Biochemist: The target is an HPP family protein from Eubacteriales, possibly just one domain of it: MKIKNLMNKPAVSFTEEDLVVNALSKMDQHKINGAPVINKDNEVVGMIVKADIYRFLTSDGHTEEYPLNLVMSKNVITANPEEDIKDVALRLRQNNIIALPITENNKLIGFISIEDILDYLIS

The starting binder is a nanobody, numbered sequentially along its chain rather than by an antibody scheme: QVQLQESGGGLVQAGGSLRLSCKASGITVSDYAMTWYRQAPGKERELVALIYVDGKLWTVDSVKGRFTISRDNVQNTVYLEMNNLKPEDTAVYYCNAIDTRTYHQYWGQGTQVTVSS

The predicted pose of the binder on its target:
């Protein structure tokens, strides 16, 4: 099963300038735990997850009015749309991450979570 | 099976106090980032208070100095002490747990808090 046949179209992405509060609200609205951060050229420049936001907020002097570029992970692990879902699932587990962007030529084209893969396997 | 059960909500006069409890089973609360969210009618759910795995705390500015989150590891329970309540605090309050290693999260069913003027 190729990842392109299972991946979600990127319904939720953020920019580096988006605020933490807006990211939390949108992730809750879409029932997701993380999303890619893109630049104006649709290139993936970061990854934001709720756990990173929580760690950030509990640091001294931080509020939810901070931009995502101060919170996001900049070492983004991605996958290619032609990769097999087992290889992508292993990458998620080996890197202790819950989701990753699907990219082609560094452009965001999709997104997949470990929950999406699990739901496919048990369907 | 993981369950989060909120309790302690109710009707209270403005200026009053309530203590919300979130009793967990199937997880150990000290291994999770534990949070309280609230959702007022017609509004989106918002993060209110957070206790991280290392015990560090955070509260949203609108409740700072009025609300206090705490954790009792013996009872496996998270609390939200709410003082000087205002009508604007009226909402369903939800307990949430995030595993900081796997990032899986669990939600409670919510408890209603109603603050009358």

How does it sit?

Structural biologist: The structures and binding effects here, however believable, are all computed, not measured. The nanobody covers the target helix bearing K50, A51, Y54, R55, L57 and T58. Binder T35, L47, L50, Y52 and I98 surround target Y54, and binder Y37 hydrogen-bonds to it. From the framework, E44 hydrogen-bonds to target S25 and R45 forms a salt bridge with target D28, while CDR3 reaches target N33, I98 and E115. This design is our initial baseline.

Biochemist: What does A33Q's position contribute? Take the mutant A33->Q + Y103->F.

Structural biologist: Binder A33, in CDR1, grazes target Y54, while Y103, in CDR3, rests on target A51 and I98. The pair is predicted to impair binding severely, and no reliable pose emerges. Glutamine adds bulk and phenylalanine removes a hydroxyl, but this mutant cannot apportion the blame.

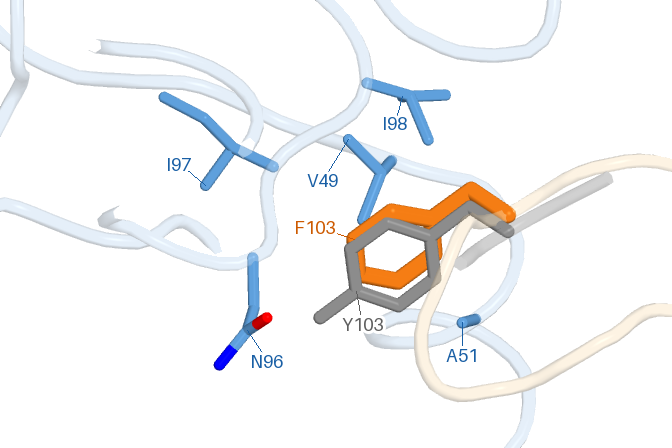
Y103->F near target A51, I97 and I98, with the old side chain gray, the new one orange and target residues blue. These views use one predicted model apiece and draw its polar contacts as dashes; only those that persist from model to model count as bonds in the text.

Biochemist: What about L57->F, in CDR2?

Structural biologist: Binder L57 only brushes target T58. The mutant is a better predicted binder and becomes the baseline. Phenylalanine makes equally little contact, and elsewhere binder K56 leaves target T58, H104 loses its hydrogen bond to target E115, and Q105 stops packing on target N33. The contacts don't explain the gain.

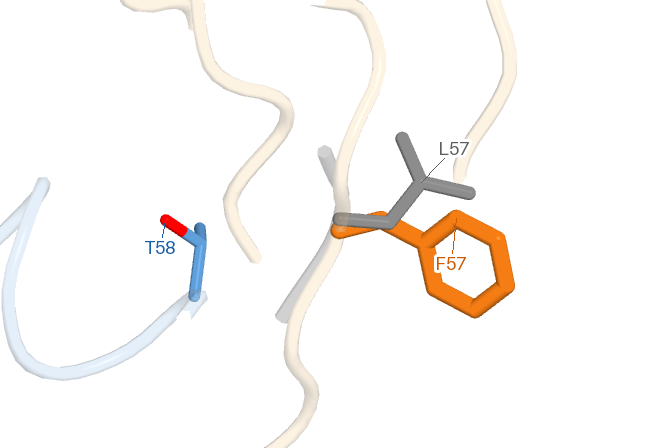
L57->F beside target T58.

Biochemist: And F57->M at that same position?

Structural biologist: The ring being replaced just skims target T58. The mutation is predicted to be neutral, so F57 stays. Methionine skims the same residue, and binder K56 regains its contact there. Apparently a flexible hydrophobic chain serves about as well as an aromatic ring at this edge.

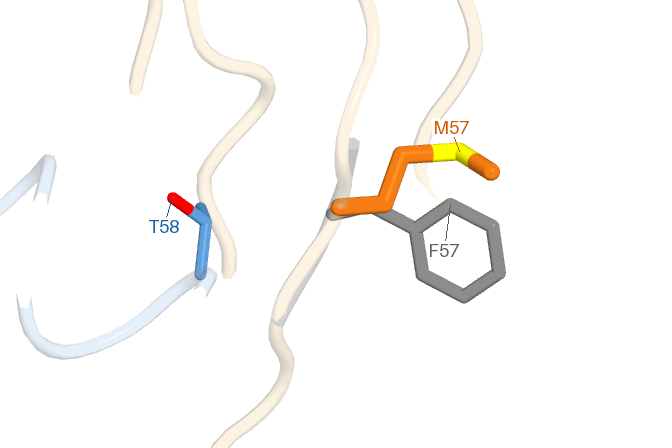
F57->M next to target T58.

Biochemist: Elsewhere in CDR2, how does L50->I + Y52->F fare?

Structural biologist: Binder L50 lies against target Y54, L57 and T58, and Y52 against target Y54, R55 and T58. The modelled interface deteriorates sharply, leaving the binder's placement uncertain. Both mutations look conservative, but isoleucine branches closer to the backbone and phenylalanine lacks the hydroxyl. Either might disturb a close fit on the helix.

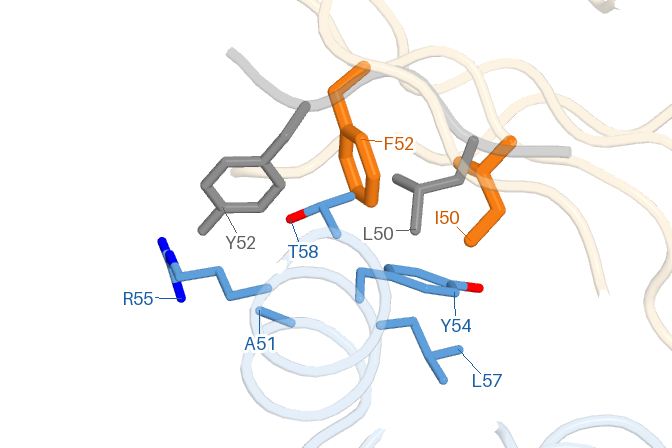
L50->I + Y52->F facing target Y54, R55, L57 and T58.

Biochemist: What happens in CDR3 with I98->L + T102->Q?

Structural biologist: Binder I98 packs against target K50 and Y54, and T102 has only a glancing contact with the target's own I98. Together they are predicted to improve binding, and both enter the baseline. L98 keeps the old contacts and adds target A51, while Q102 remains peripheral. Binder K56 returns to target T58 and Y103 picks up target I97, though Y52 slips off target T58. Leucine's shape may suit the helix better, but neither mutation is tested alone.

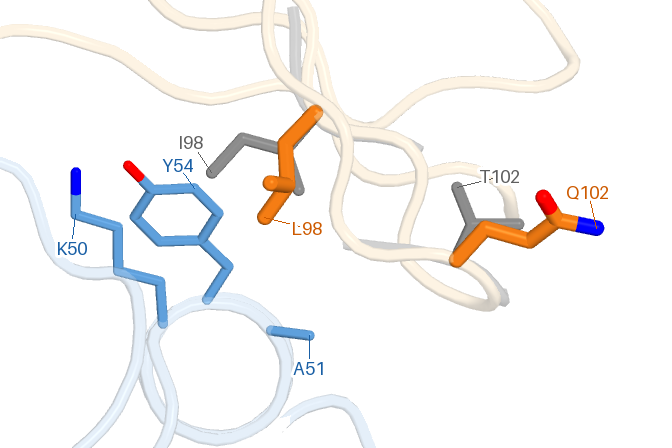
I98->L + T102->Q, shown with target K50, A51 and Y54.

Biochemist: Further along that loop, what of Y103->W + Q105->G?

Structural biologist: Binder Y103 now contacts target A51, I97 and I98, and its backbone hydrogen-bonds to target N33, as does binder Q105. This is a far poorer predicted binder, with no trustworthy pose. Tryptophan may be too large, or glycine may cost a polar contact and loosen the loop; the effects can't be separated.

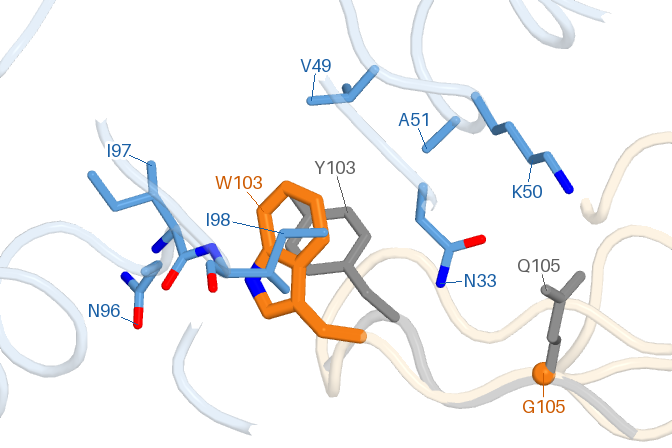
Y103->W + Q105->G near target N33, A51, I97 and I98.

Biochemist: How does A33->L do by itself?

Structural biologist: The binder's alanine sits just within reach of target Y54. Leucine is predicted to be strongly deleterious, and the complex has no dependable arrangement. Since the glutamine-containing mutant also fared badly, I suspect there is little room here, either against the target or among the binder's own side chains.

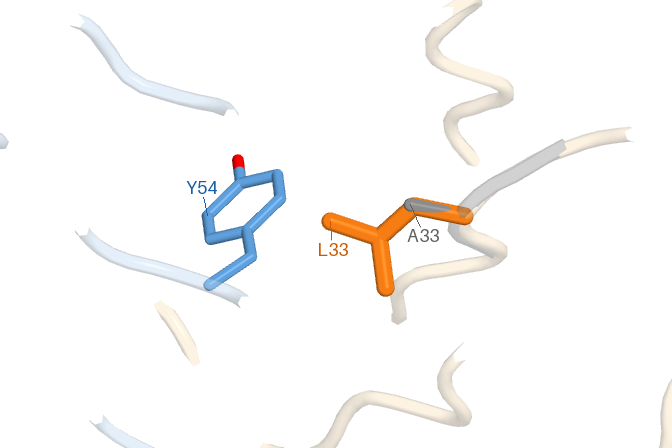
A33->L beside target Y54.

Biochemist: And Y103->F without a partner mutation?

Structural biologist: The tyrosine has its backbone bond to target N33 and its packing on target A51, I97 and I98. Removing the hydroxyl is predicted to impair binding greatly. F103 retains only the contact with target I98. The lost hydrogen bond came from the backbone, so the hydroxyl may help indirectly, by positioning the ring and loop. This mutation could also account for the earlier result with A33->Q, though it doesn't clear the glutamine.

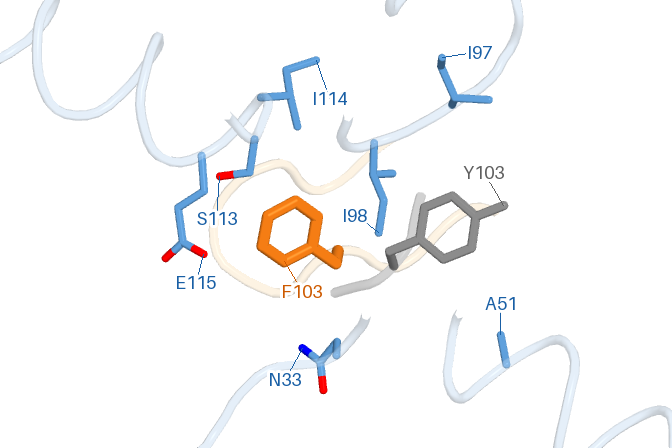
Y103->F among target N33, A51, I97 and I98.

Biochemist: What does Y52->P do?

Structural biologist: In the baseline, binder Y52 leans on target Y54 and R55. With proline the modelled interface deteriorates drastically, and no convincing pose remains. Proline removes the broad aromatic surface and restricts the backbone, so both the packing and the shape of CDR2 could suffer.

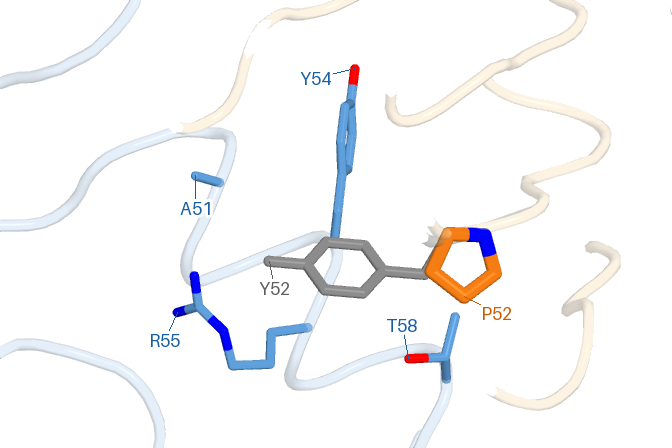
Y52->P opposite target Y54 and R55.

Biochemist: How about N96->E, at the base of CDR3?

Structural biologist: Binder N96 has no consistent contact with the target. Glutamate is predicted to be beneficial and is carried forward. E96 forms a salt bridge with target K50 and both hydrogen-bonds to and packs against target Y54, although binder Y103 loses touch with target I97. The longer, negatively charged side chain probably reaches a lysine amine and a tyrosine hydroxyl that asparagine leaves unused.

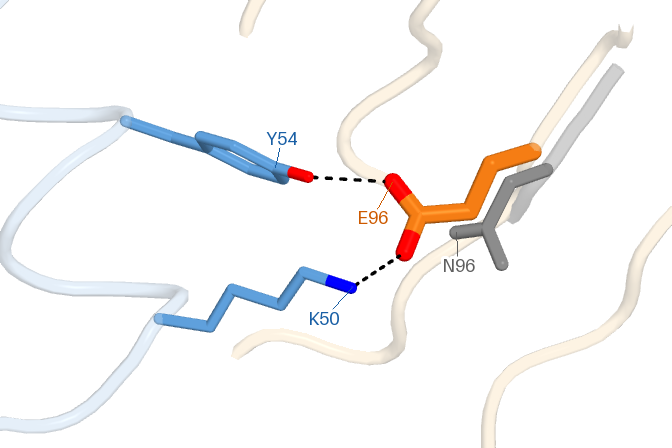
N96->E with target K50 and Y54.

Biochemist: On that baseline, what is the effect of Y52->R?

Structural biologist: Binder Y52 still covers target Y54 and R55. Arginine makes for a much poorer predicted binder. It packs against target R55 and T58 and hydrogen-bonds to T58, but gives up target Y54. It also brings a positive charge alongside the target's arginine. As with proline, losing the tyrosine's fit is a likely cost, and the new hydrogen bond doesn't make up for it.

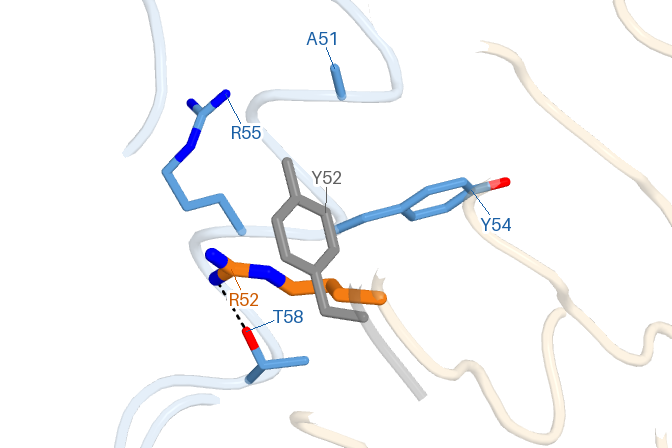
Y52->R near target Y54, R55 and T58.

Biochemist: What comes of F57->Q + Y103->N?

Structural biologist: Binder F57 lightly touches target T58, while Y103 packs on target I98 and keeps its backbone bond to target N33. The combination is predicted to be highly deleterious, and the binder's position becomes unclear. Both aromatic rings give way to polar amides. Given its sensitivity to phenylalanine, position 103 is my main suspect, but F57->Q may contribute.

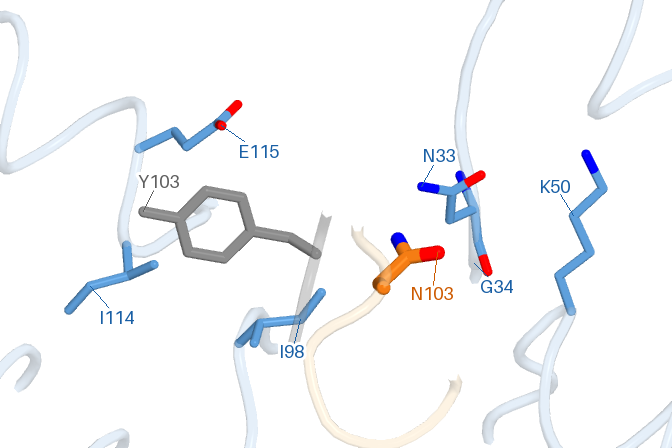
Y103->N near target N33, I98 and E115.

Biochemist: And the pair E96->M + Y103->T?

Structural biologist: Binder E96 engages target K50 and Y54, and Y103 meets target N33 and I98. Here the modelled interface deteriorates markedly. Methionine still packs on target Y54 but loses the salt bridge and hydrogen bond. T103 keeps the backbone bond and packs on target N33 and I98. Binder Y37 gains a hydrogen bond and packing with target D28, while R45 loses its salt bridge there and W58 its bond to the backbone of target H62. The missing charge and missing ring are both plausible causes.

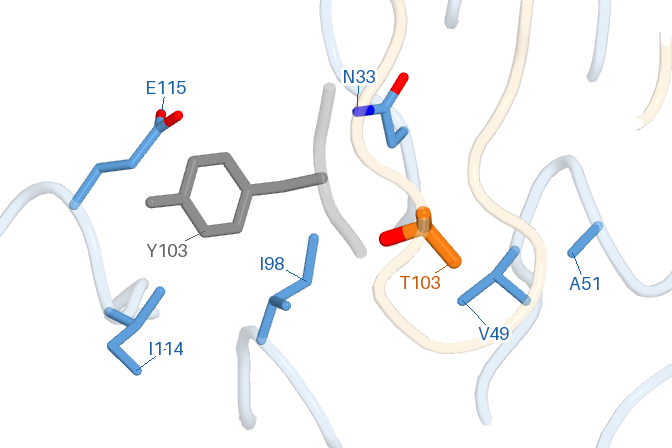
Y103->T with target N33, A51 and I98.

Biochemist: What about reversing a charge in CDR2, with K56->D?

Structural biologist: Binder K56 lies against target T58. Aspartate is predicted to impair binding badly, with no settled pose. The lysine has no salt bridge to lose, so the contacts explain little. A short acidic side chain may pack poorly here or unsettle the loop.

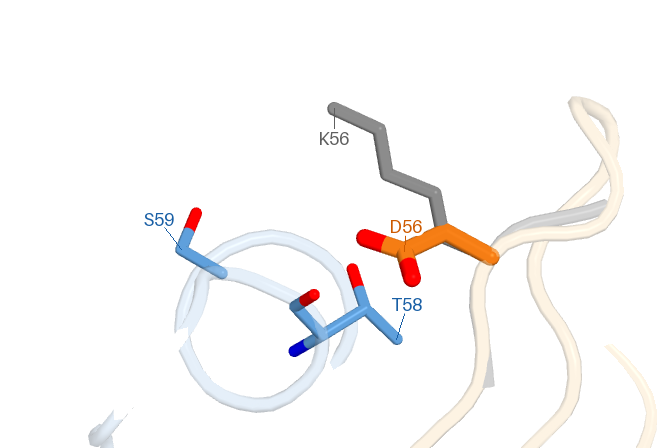
K56->D beside target T58 and S59.

Biochemist: How does T35->V turn out?

Structural biologist: Binder T35, in CDR1, is among the residues packed around target Y54. Predicted binding is essentially unchanged, and the baseline keeps threonine. Valine makes the same contact, while binder L47 gains packing on target E64 and Q105 a hydrogen bond to target K50. Threonine and valine are nearly the same shape, which suggests that shape matters more here than the hydroxyl.

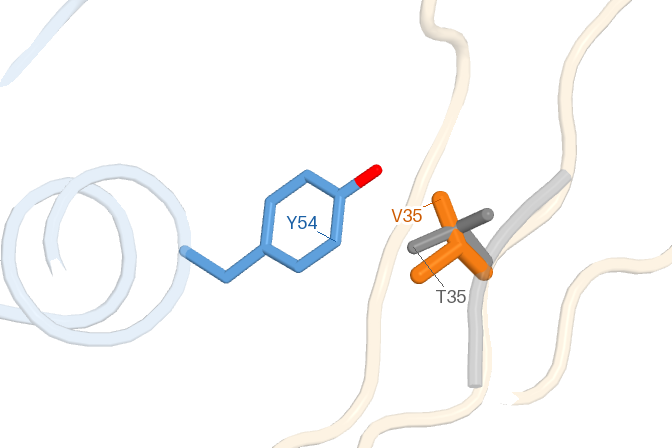
T35->V against target Y54.

Biochemist: What happens with Y103->H?

Structural biologist: Binder Y103 again starts out packed on target I98, with its backbone bonded to target N33. The mutant is a far poorer predicted binder and lacks a credible pose. Histidine is aromatic and polar, but shorter. Taken with the other replacements, this suggests the site needs tyrosine's particular combination of reach, ring and hydroxyl.

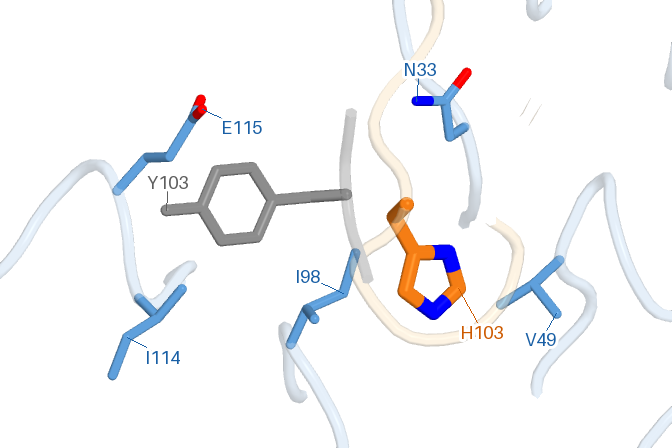
Y103->H near target N33, I98 and E115.

Biochemist: And R101->Q, also in CDR3?

Structural biologist: Binder R101 makes no lasting contact with the target. The mutation is predicted to impair binding, though not drastically, so arginine stays. Glutamine just grazes the target's N96, and binder W58 loses its hydrogen bond to the backbone of target H62. The local contacts offer no clear reason; an effect on loop shape or overall charge is possible.

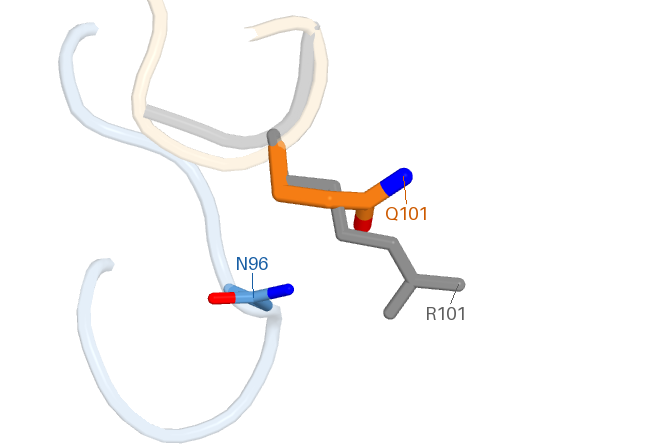
R101->Q beside target N96.

Biochemist: Which design is best overall?

Structural biologist: The one carrying L57->F + N96->E + I98->L + T102->Q. It is a far better predicted binder than the starting design, with a confidently modelled interface. Its sequence is: QVQLQESGGGLVQAGGSLRLSCKASGITVSDYAMTWYRQAPGKERELVALIYVDGKFWTVDSVKGRFTISRDNVQNTVYLEMNNLKPEDTAVYYCEALDTRQYHQYWGQGTQVTVSS

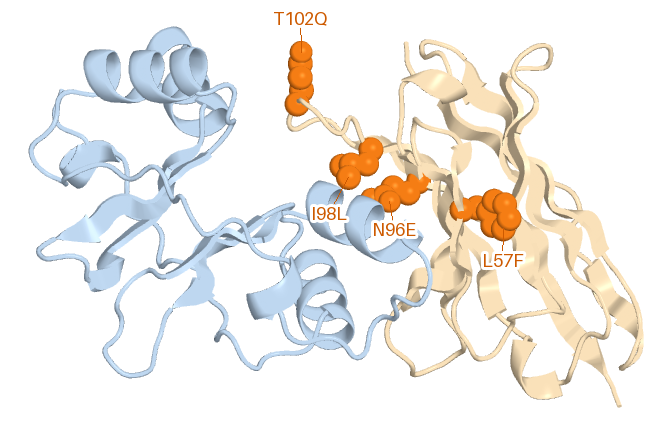
The whole final complex, with the target pale blue, the binder pale orange and the side chains that differ from the start as orange spheres.

Biochemist: So what does this target want from a binder?

Structural biologist: The predictions favor a close fit around target Y54 and its helix. On the binder, that means a small alanine at 33, threonine or valine at 35, tyrosine at 52, and leucine at 50 and 98, though those leucines are assessed only through paired mutations. They favor glutamate at 96, which engages target K50 and Y54 together, and tyrosine at 103, beside target N33 and I98. Near target T58, they favor lysine over aspartate at 56, and phenylalanine or methionine at 57.

Binder Y37, E44, R45, L47 and W58 supply further polar contacts and packing, but are never varied. Q105 holds its hydrogen bond to target N33 and is never varied alone.

The predictions argue against adding bulk at 33, replacing Y52 or Y103, even with a close relative in the case of Y103, or treating R101 as dispensable because it has no steady contact.